# Side-chain requirements for a nanobody against a MYB3-like transcription factor

A site that mixes charged and hydrophobic groups poses a double problem: a binder must cover the nonpolar surface without leaving nearby charges stripped of water and unpaired. The target here, a MYB3-like transcription factor from Pentapetalae, presents such a site on its helices and an adjoining loop. Binding has not been measured, and all structures and outcomes below are computational predictions.

Target sequence: MRKPCCDKEGTNKGAWSKQEDQKLIDYIHLHGEGCWRSLPKAAGLHRCGKSCRLRWINYLRPDIKRGNFAPDEEDLIIKLHALLGNRWSLIAGRLPGRTDNEVKNYWNSHIRRKLINMGIDPNNHKLYQTSPLLPHKFML

Starting nanobody: EVQLVESGGGVVQPGGSLRLSCVASRIPFVVLRMAWYRQTPGNQRDWLATIGILGSARYADSVKGRFTVSRDNAKNTVYLQMNSLRPEDTALYYCRDMLDDYWGQGTLVTVSS

Predicted structure:
Amino acid sequence: MRKPCCDKEGTNKGAWSKQEDQKLIDYIHLHGEGCWRSLPKAAGLHRCGKSCRLRWINYLRPDIKRGNFAPDEEDLIIKLHALLGNRWSLIAGRLPGRTDNEVKNYWNSHIRRKLINMGIDPNNHKLYQTSPLLPHKFML
Amino acid sequence: EVQLVESGGGVVQPGGSLRLSCVASRIPFVVLRMAWYRQTPGNQRDWLATIGILGSARYADSVKGRFTVSRDNAKNTVYLQMNSLRPEDTALYYCRDMLDDYWGQGTLVTVSS
């Protein structure tokens, strides 16, 4: 998001309703965090992109709520990804009530970052510090 | 299969501290959710603490504030730091791989004067 919201027409002011929150959550869950400028129209929200971004970051992000996926679900996603790779429908099949899109989006928006911060390569689930850093010796 | 080996148990006076270790082998440790349990004779194993793959920890009320679980992914090890030990903490202590449901054989902790 490069520019502040400039759309004045049809935007709501004041507190976010539960219905507005759910529309934002559902859109981001399904499509990920995309361009904030275009998000309100695509999600059926009468809010500017800046308001949507601030609502998400400050009130709705799973890191703040921790309510989207439980720690047990996070661990199972990580374990299954290590065994199955990017086979999201197979992974979601082991998570009652979760769709493959939900699992994929949560992986890309939260779990990858957490693993990287811990020094774990999310593609192969190995510690980065155990990989050789010898470019002349390393051949594909 | 995962193999879990606990160590660090022993005899300690009330108010003392011990650090238990649990080393995992035969599977990448970084994909294990680990927990500590304890058992007294004739009773079920009681859950004490869980540490997730991402490092978040949860504790039973009976040990909260006294016990700390941690993990060292480079050493394939989970730890249980036990402080302010009481005679009622005397038990056989187990680690568990929560996702595959494997248990270690246990390490004995005795707290007595």

Numbering is sequential along each chain and follows no antibody scheme. In the starting model, binder Arg33 forms salt bridges with target Asp72 and Asp75, and binder Asp100 forms one with target Lys79. Binder Ile53 and Leu54 cover the surface around target Ile78, while binder Val30 rests on target Ile120 and Leu127.

All edits fall in the nanobody's binding loops, CDR1 to CDR3. Each mutant is made from, and compared with, the parent sequence, meaning the best design at that point.

## Mutant 1

The Asp100 to Thr mutant is predicted to underperform the parent sequence. In CDR3, Asp100 pairs with target Lys79, whereas neutral threonine cannot form a salt bridge. The mutant has no reliable bound pose, but the result suggests that this charge pair matters. Asp100 stays.

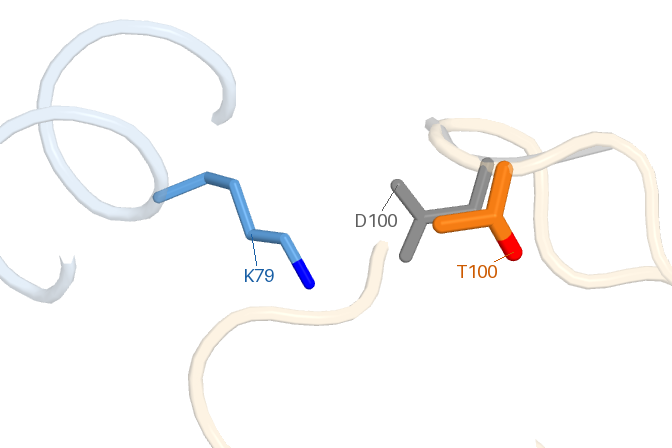
Asp100 to Thr beside target Lys79, overlaid on the parent pose, with the old side chain gray, the new one orange and target residues blue. Here and below, any dashes link polar atoms that lie close in one sampled model; the discussion ignores those that don't recur across predictions.

## Mutant 2

Ser56 to Pro, Leu99 to Pro and Asp100 to Ser merit a look because together they impair predicted binding. In the parent sequence, Ser56 grazes target Pro71, Leu99 lies against target Asp75 and Lys79, and Asp100 pairs with that lysine. The mutant's placement is uncertain. Lost charge or a proline-constrained backbone could be responsible, and none of the edits is kept.

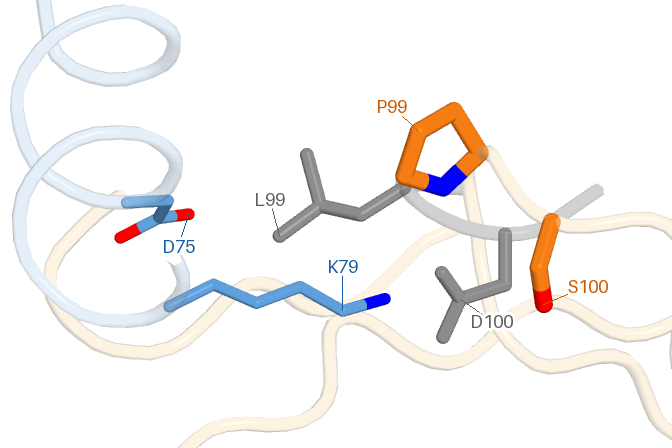
Leu99 to Pro and Asp100 to Ser, with target Asp75 and Lys79.

## Mutant 3

With Arg33 to Asp, Gly52 to Pro and Gly55 to Arg, modelled recognition of the target is far poorer. Arg33 in CDR1 bridges target Asp72 and Asp75, which an aspartate would probably repel. Replacing two glycines may also restrict CDR2. No dependable pose emerges, the causes cannot be separated, and the set is dropped.

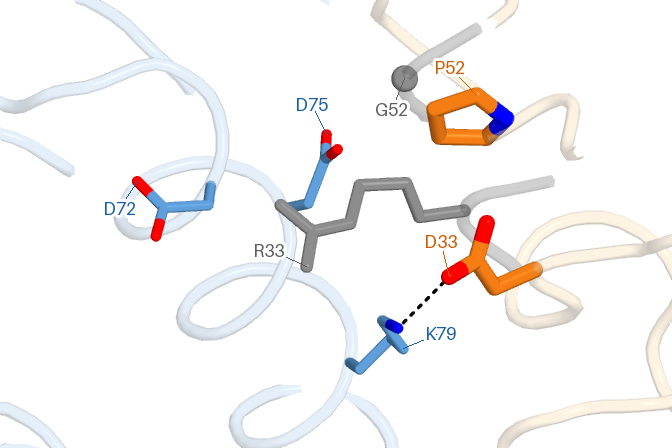
Arg33 to Asp and Gly52 to Pro, with target Asp72, Asp75 and Lys79.

## Mutant 4

As a result of Gly52 to Asp, Ile53 to Thr and Leu99 to Ile, much predicted affinity is lost. Gly52 sits beside target Asp75, where another acid may be unwelcome. Threonine offers target Ile78 less hydrophobic surface than Ile53 does, and the CDR3 edit reshapes a side chain touching target Lys79. These remain inferences, since the new contacts are unresolved. The parent sequence stands.

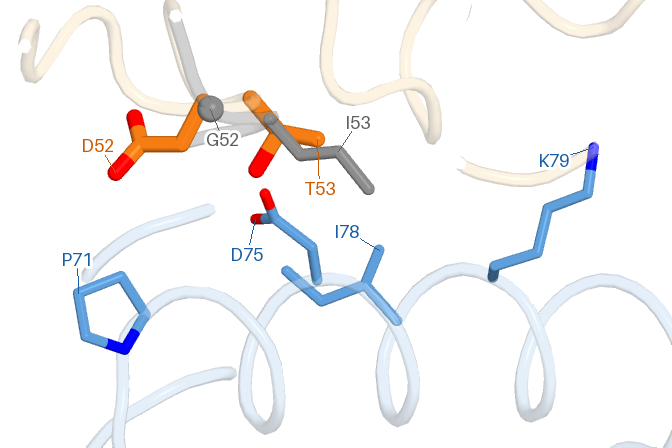
Ile53 to Thr and Gly52 to Asp, overlaid on the parent pose near target Pro71, Asp75, Ile78 and Lys79.

## Mutant 5

With Ile27 to Thr, Leu54 to Asn and Ser56 to Asn in place, the binder is expected to fall far behind the parent sequence. Ile27 and Ser56 are peripheral, but Leu54 in CDR2 contacts target Glu74, Ile78, Lys114, Leu115 and Met118. A polar amide in this largely nonpolar patch is the likeliest cause, although it is not tested alone. The mutant cannot be placed reliably and is discarded.

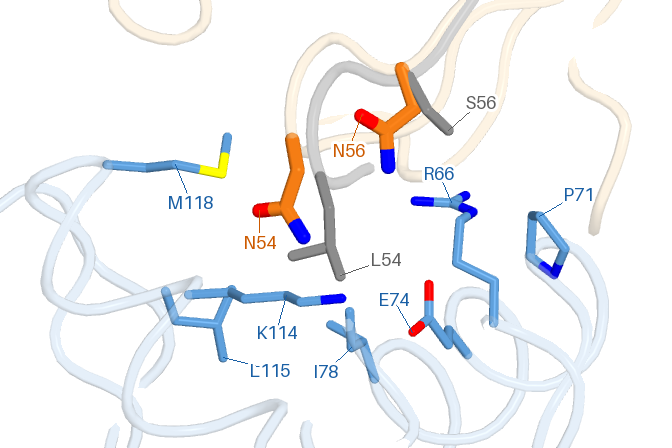
Leu54 to Asn and Ser56 to Asn, overlaid on the parent pose among target residues including Pro71, Ile78 and Leu115.

## Mutant 6

For Val30 to Lys, Gly52 to Thr and Gly55 to Asp, the computed verdict is a greatly impaired binder. Val30 in CDR1 meets target Ile120 and Leu127, hydrophobic partners that probably suit lysine poorly. The two glycine replacements may contribute as well, and no trustworthy pose is available to clarify this. The edits are not retained.

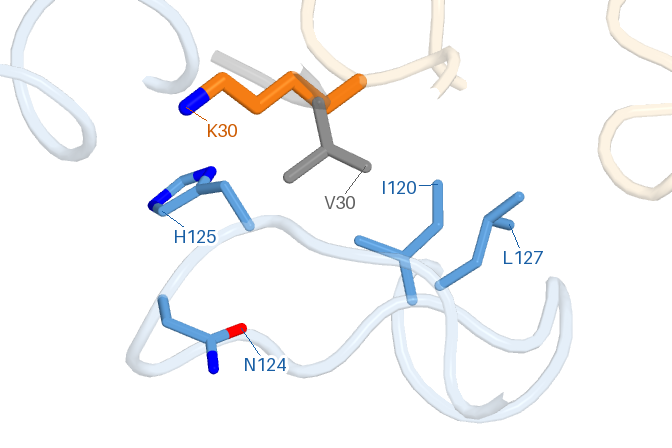
Val30 to Lys, with target Ile120, Asn124, His125 and Leu127.

## Mutant 7

The mutant carrying Arg33 to Tyr, Leu99 to Lys and Asp100 to Tyr is predicted to underperform the parent sequence by a wide margin. It removes both of the binder's salt-bridging side chains and puts a positive charge where Leu99 touched target Lys79. Its bound geometry is undetermined, but poorer charge complementarity is a plausible explanation. The parent sequence is unchanged.

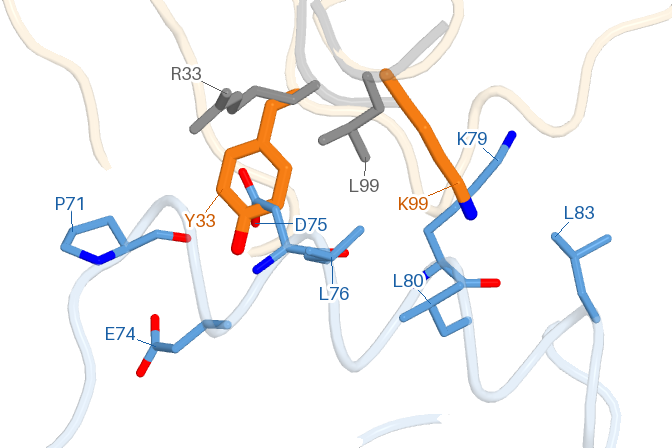
Arg33 to Tyr and Leu99 to Lys, overlaid on the parent pose near target residues including Glu74, Asp75 and Lys79.

## Mutant 8

Gly52 to Asn merits a look because it severely impairs predicted binding. This CDR2 glycine only brushes target Asp75, and the asparagine mutant has no well-defined pose, so the contacts do not explain the loss. Gly52 stays in the parent sequence.

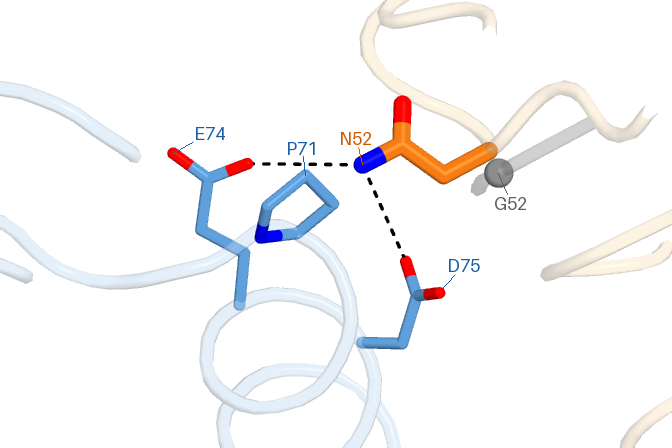
Gly52 to Asn, with target Pro71, Glu74 and Asp75.

## Mutant 9

With Gly52 to His, Gly55 to Val and Asp100 to Glu, modelled recognition is far poorer. Glutamate preserves the charge facing target Lys79 but lengthens its reach, while the other edits add bulk at CDR2 positions with little or no target contact. The complex is too uncertain to assign a cause, and the set is rejected.

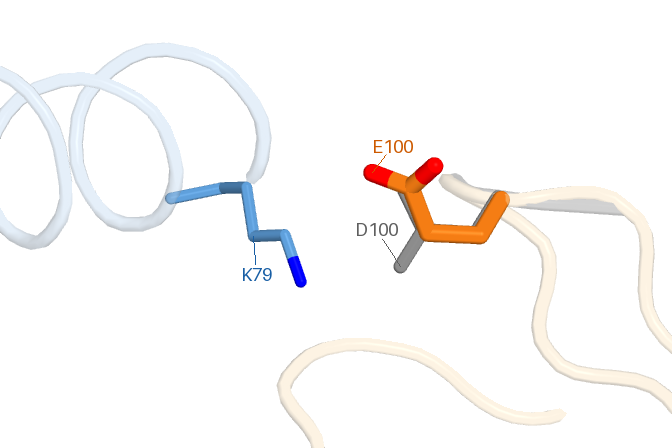
Asp100 to Glu, overlaid on the parent pose beside target Lys79.

## Mutant 10

As a result of Phe29 to Val, Ser56 to Pro and Met98 to Lys, predicted affinity is reduced. Neither Phe29 nor Met98 steadily contacts the target, and Ser56 only skims target Pro71. Altered loop shape is conceivable, but the mutant gives no reliable pose to support that reading. It is set aside.

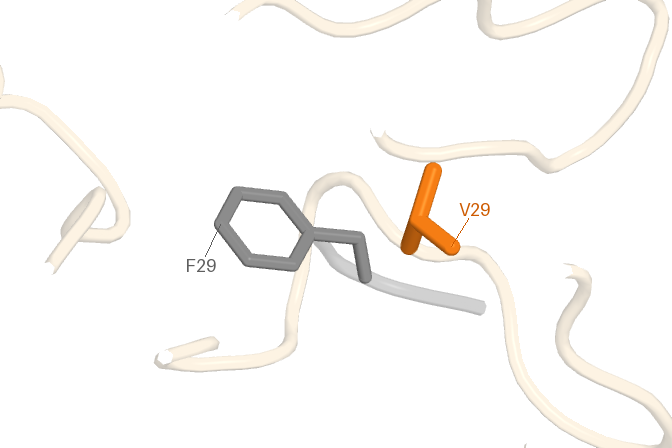
Phe29 to Val, with no target residue near enough to draw.

## Mutant 11

With Gly52 to Tyr in place, the binder is expected to outperform the parent sequence. Where glycine scarcely reached target Asp75, tyrosine lies against target Pro71, Asp72 and Asp75, although binder Leu54 loses contact with target Met118. The broad ring probably covers helical surface that glycine left open. Given the result with asparagine, simply adding a side chain seems insufficient. This mutant becomes the parent sequence.

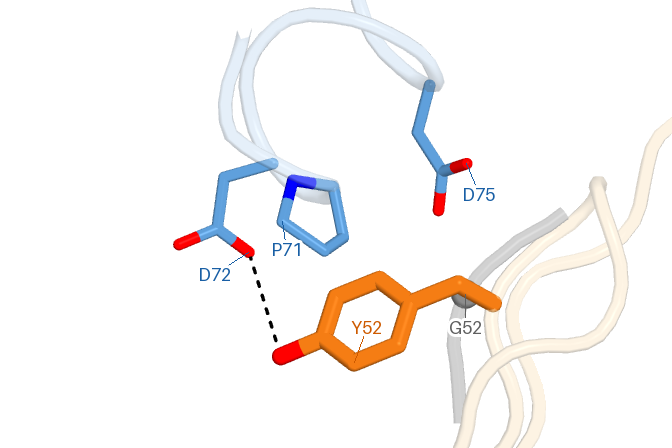
Gly52 to Tyr, with target Pro71, Asp72 and Asp75.

## Mutant 12

For Ile53 to Val, the computed verdict is an impaired binder. Both residues make a backbone hydrogen bond to target Asp75 and rest against target Asp75 and Ile78. The partners alone therefore give no explanation, though valine, one carbon smaller, may fill the space less well. Ile53 is retained.

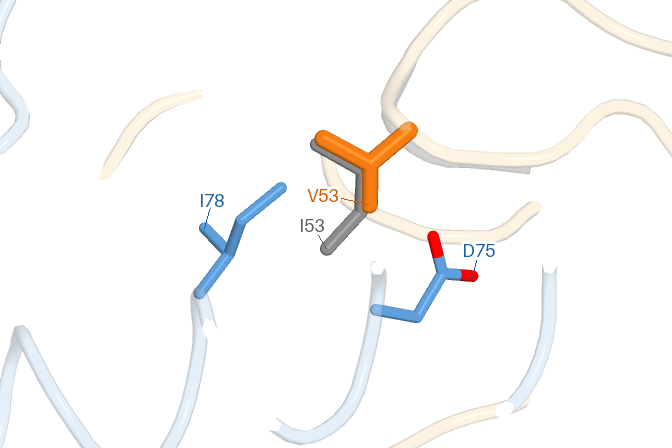
Ile53 to Val, with target Asp75 and Ile78.

## Mutant 13

Predicted binding of the Val31 to Gly mutant roughly parallels that of the parent sequence. Val31 touched target Lys79 in the starting design, but has no steady contact once binder Tyr52 is present. Glycine has none either, which may explain the tolerance, even though binder Phe29 loses a contact with target Ala82. The edit is not carried forward.

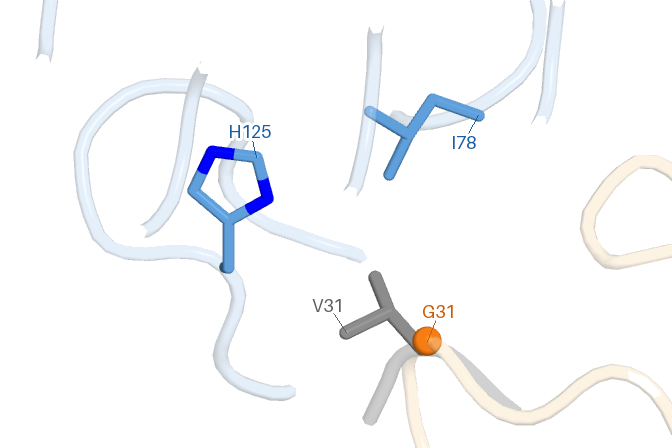
Val31 to Gly, with target Ile78 and His125.

## Mutant 14

Val31 to Ile, Ser56 to Ala and Met98 to Glu merit a look because together they greatly improve predicted binding. Unlike valine, Ile31 reaches target Lys79, Ala82 and His125, spanning helix and loop, while binder Phe29 gives up its contact with target Ala82. Neither Ala56 nor Glu98 steadily touches the target. The longer side chain at position 31 is thus a plausible contributor, but its effect is not isolated. All three edits enter the parent sequence.

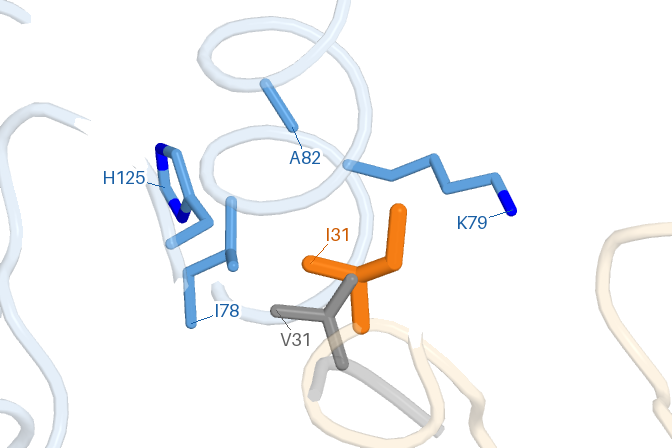
Val31 to Ile, with target Ile78, Lys79, Ala82 and His125.

## Mutant 15

With Phe29 to Val, Ala56 to Pro and Glu98 to Leu, modelled recognition is poorer. None of these positions holds a steady target contact before or after. Elsewhere, target Leu127 exchanges binder Val30 for framework Asn73, and binder Arg33 gains packing against target Asp72. These shifts do not clearly explain the decline, and the edits are dropped.

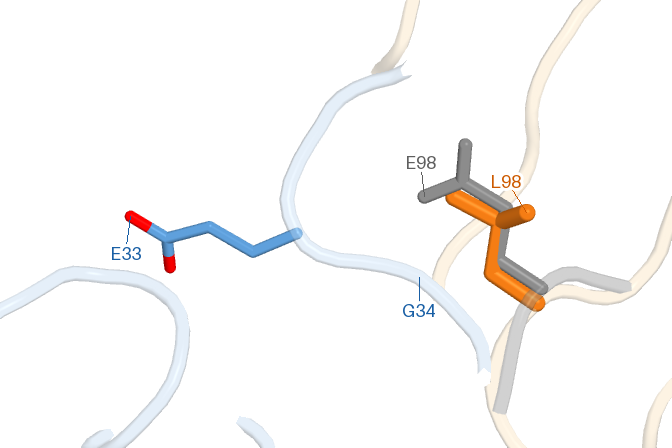
Glu98 to Leu near target Glu33 and Gly34, with the old binder overlaid on the new pose.

## Mutant 16

As a result of Tyr52 to Pro, Leu99 to Ala and Asp100 to Gln, much predicted affinity is lost. In the parent sequence, Tyr52 both covers the helix and hydrogen-bonds to target Asp72, while Leu99 and Asp100 engage target Lys79. The mutant has no credible pose, plausibly because ring, hydrophobic bulk and charge disappear together. It is not kept.

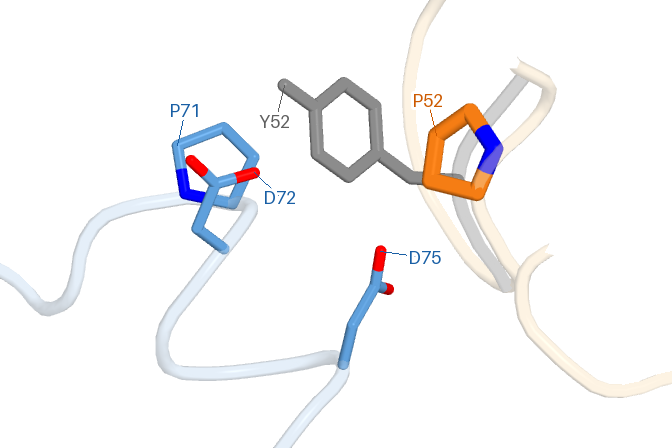
Tyr52 to Pro, with target Pro71, Asp72 and Asp75.

## Mutant 17

With Ile31 to Leu, Tyr52 to Lys and Ile53 to Leu in place, the binder is expected to fall far short of the parent sequence. Lysine might seem suited to target Asp72 and Asp75, but it lacks tyrosine's flat packing face. The leucines also change the branching of side chains that meet target Ala82 and Ile78. Any of these could matter, and the new contacts are unknown. The parent sequence stands.

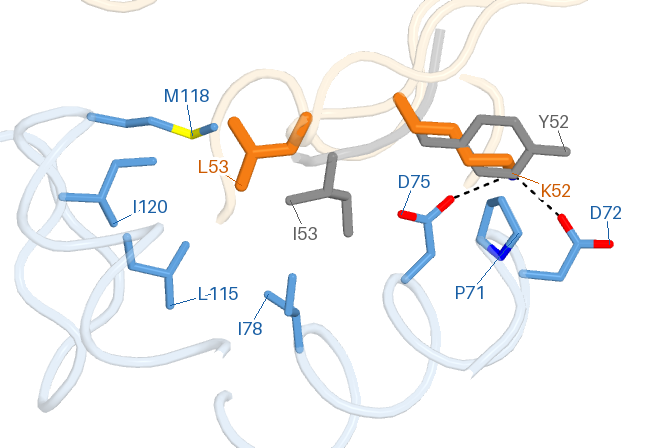
Tyr52 to Lys and Ile53 to Leu, with target residues including Pro71, Asp72, Asp75 and Ile78.

## Mutant 18

For Pro28 to Asn, Val30 to Pro and Leu32 to Ser, the computed verdict is an improved binder. Asn28 hydrogen-bonds to the backbone of target His125, where Pro28 had no steady contact. Pro30 preserves packing against target Ile120 and Leu127, and Ser32 loses leucine's marginal contact with target Lys79.

Elsewhere, binder Ile31 trades target Ala82 for Ile78, binder Ala56 meets target Pro71, and framework Asn73 meets target Leu127. The new hydrogen bond and a reseated CDR1 may both help, though no single edit can be credited. All three are kept.

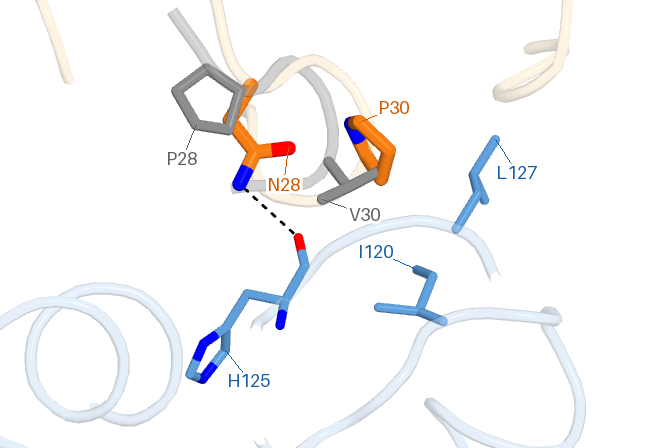
Val30 to Pro and Pro28 to Asn, with target Ile120, His125 and Leu127.

## What the predictions favor

Mutant 18 is the best design overall, with predicted binding far better than that of the starting nanobody. It carries Asn28, Pro30, Ile31, Ser32, Tyr52, Ala56 and Glu98.

Final nanobody: EVQLVESGGGVVQPGGSLRLSCVASRINFPISRMAWYRQTPGNQRDWLATIYILGAARYADSVKGRFTVSRDNAKNTVYLQMNSLRPEDTALYYCRDELDDYWGQGTLVTVSS

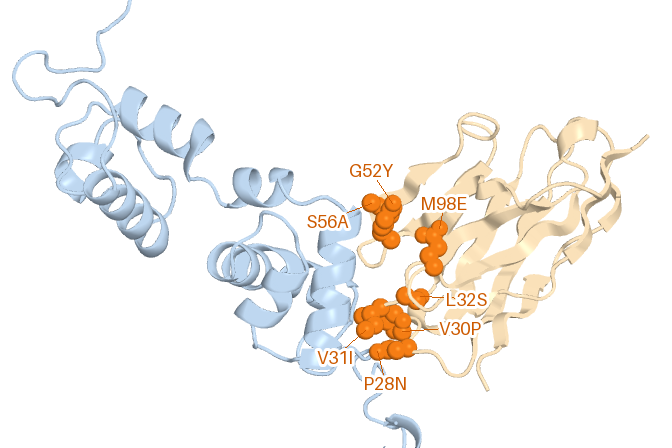
The final complex, with the target pale blue, the binder pale orange and side chains that differ from the start as orange spheres.

The predictions favor complementary charges along the target helix: arginine at binder position 33 for target Asp72 and Asp75, and aspartate at binder position 100 for target Lys79, with binder Leu99 packing alongside. At binder position 52 they favor tyrosine, which covers target Pro71, Asp72 and Asp75 and adds a hydrogen bond.

Around target Ile78 and Leu115, the preferred binder side chains are aliphatic, namely Ile31, Ile53 and Leu54. The target loop is met by a compact nonpolar residue at binder position 30 and a hydrogen-bonding one at 28.

Single edits argue against Thr100, Asn52 and Val53 in the binder. Combined edits argue, less decisively, against removing its Arg33 charge, placing polar or charged groups at positions 30 and 54, and introducing proline at 52, 56 or 99. Overall, the models favor keeping the salt bridges while extending close-fitting packing around them.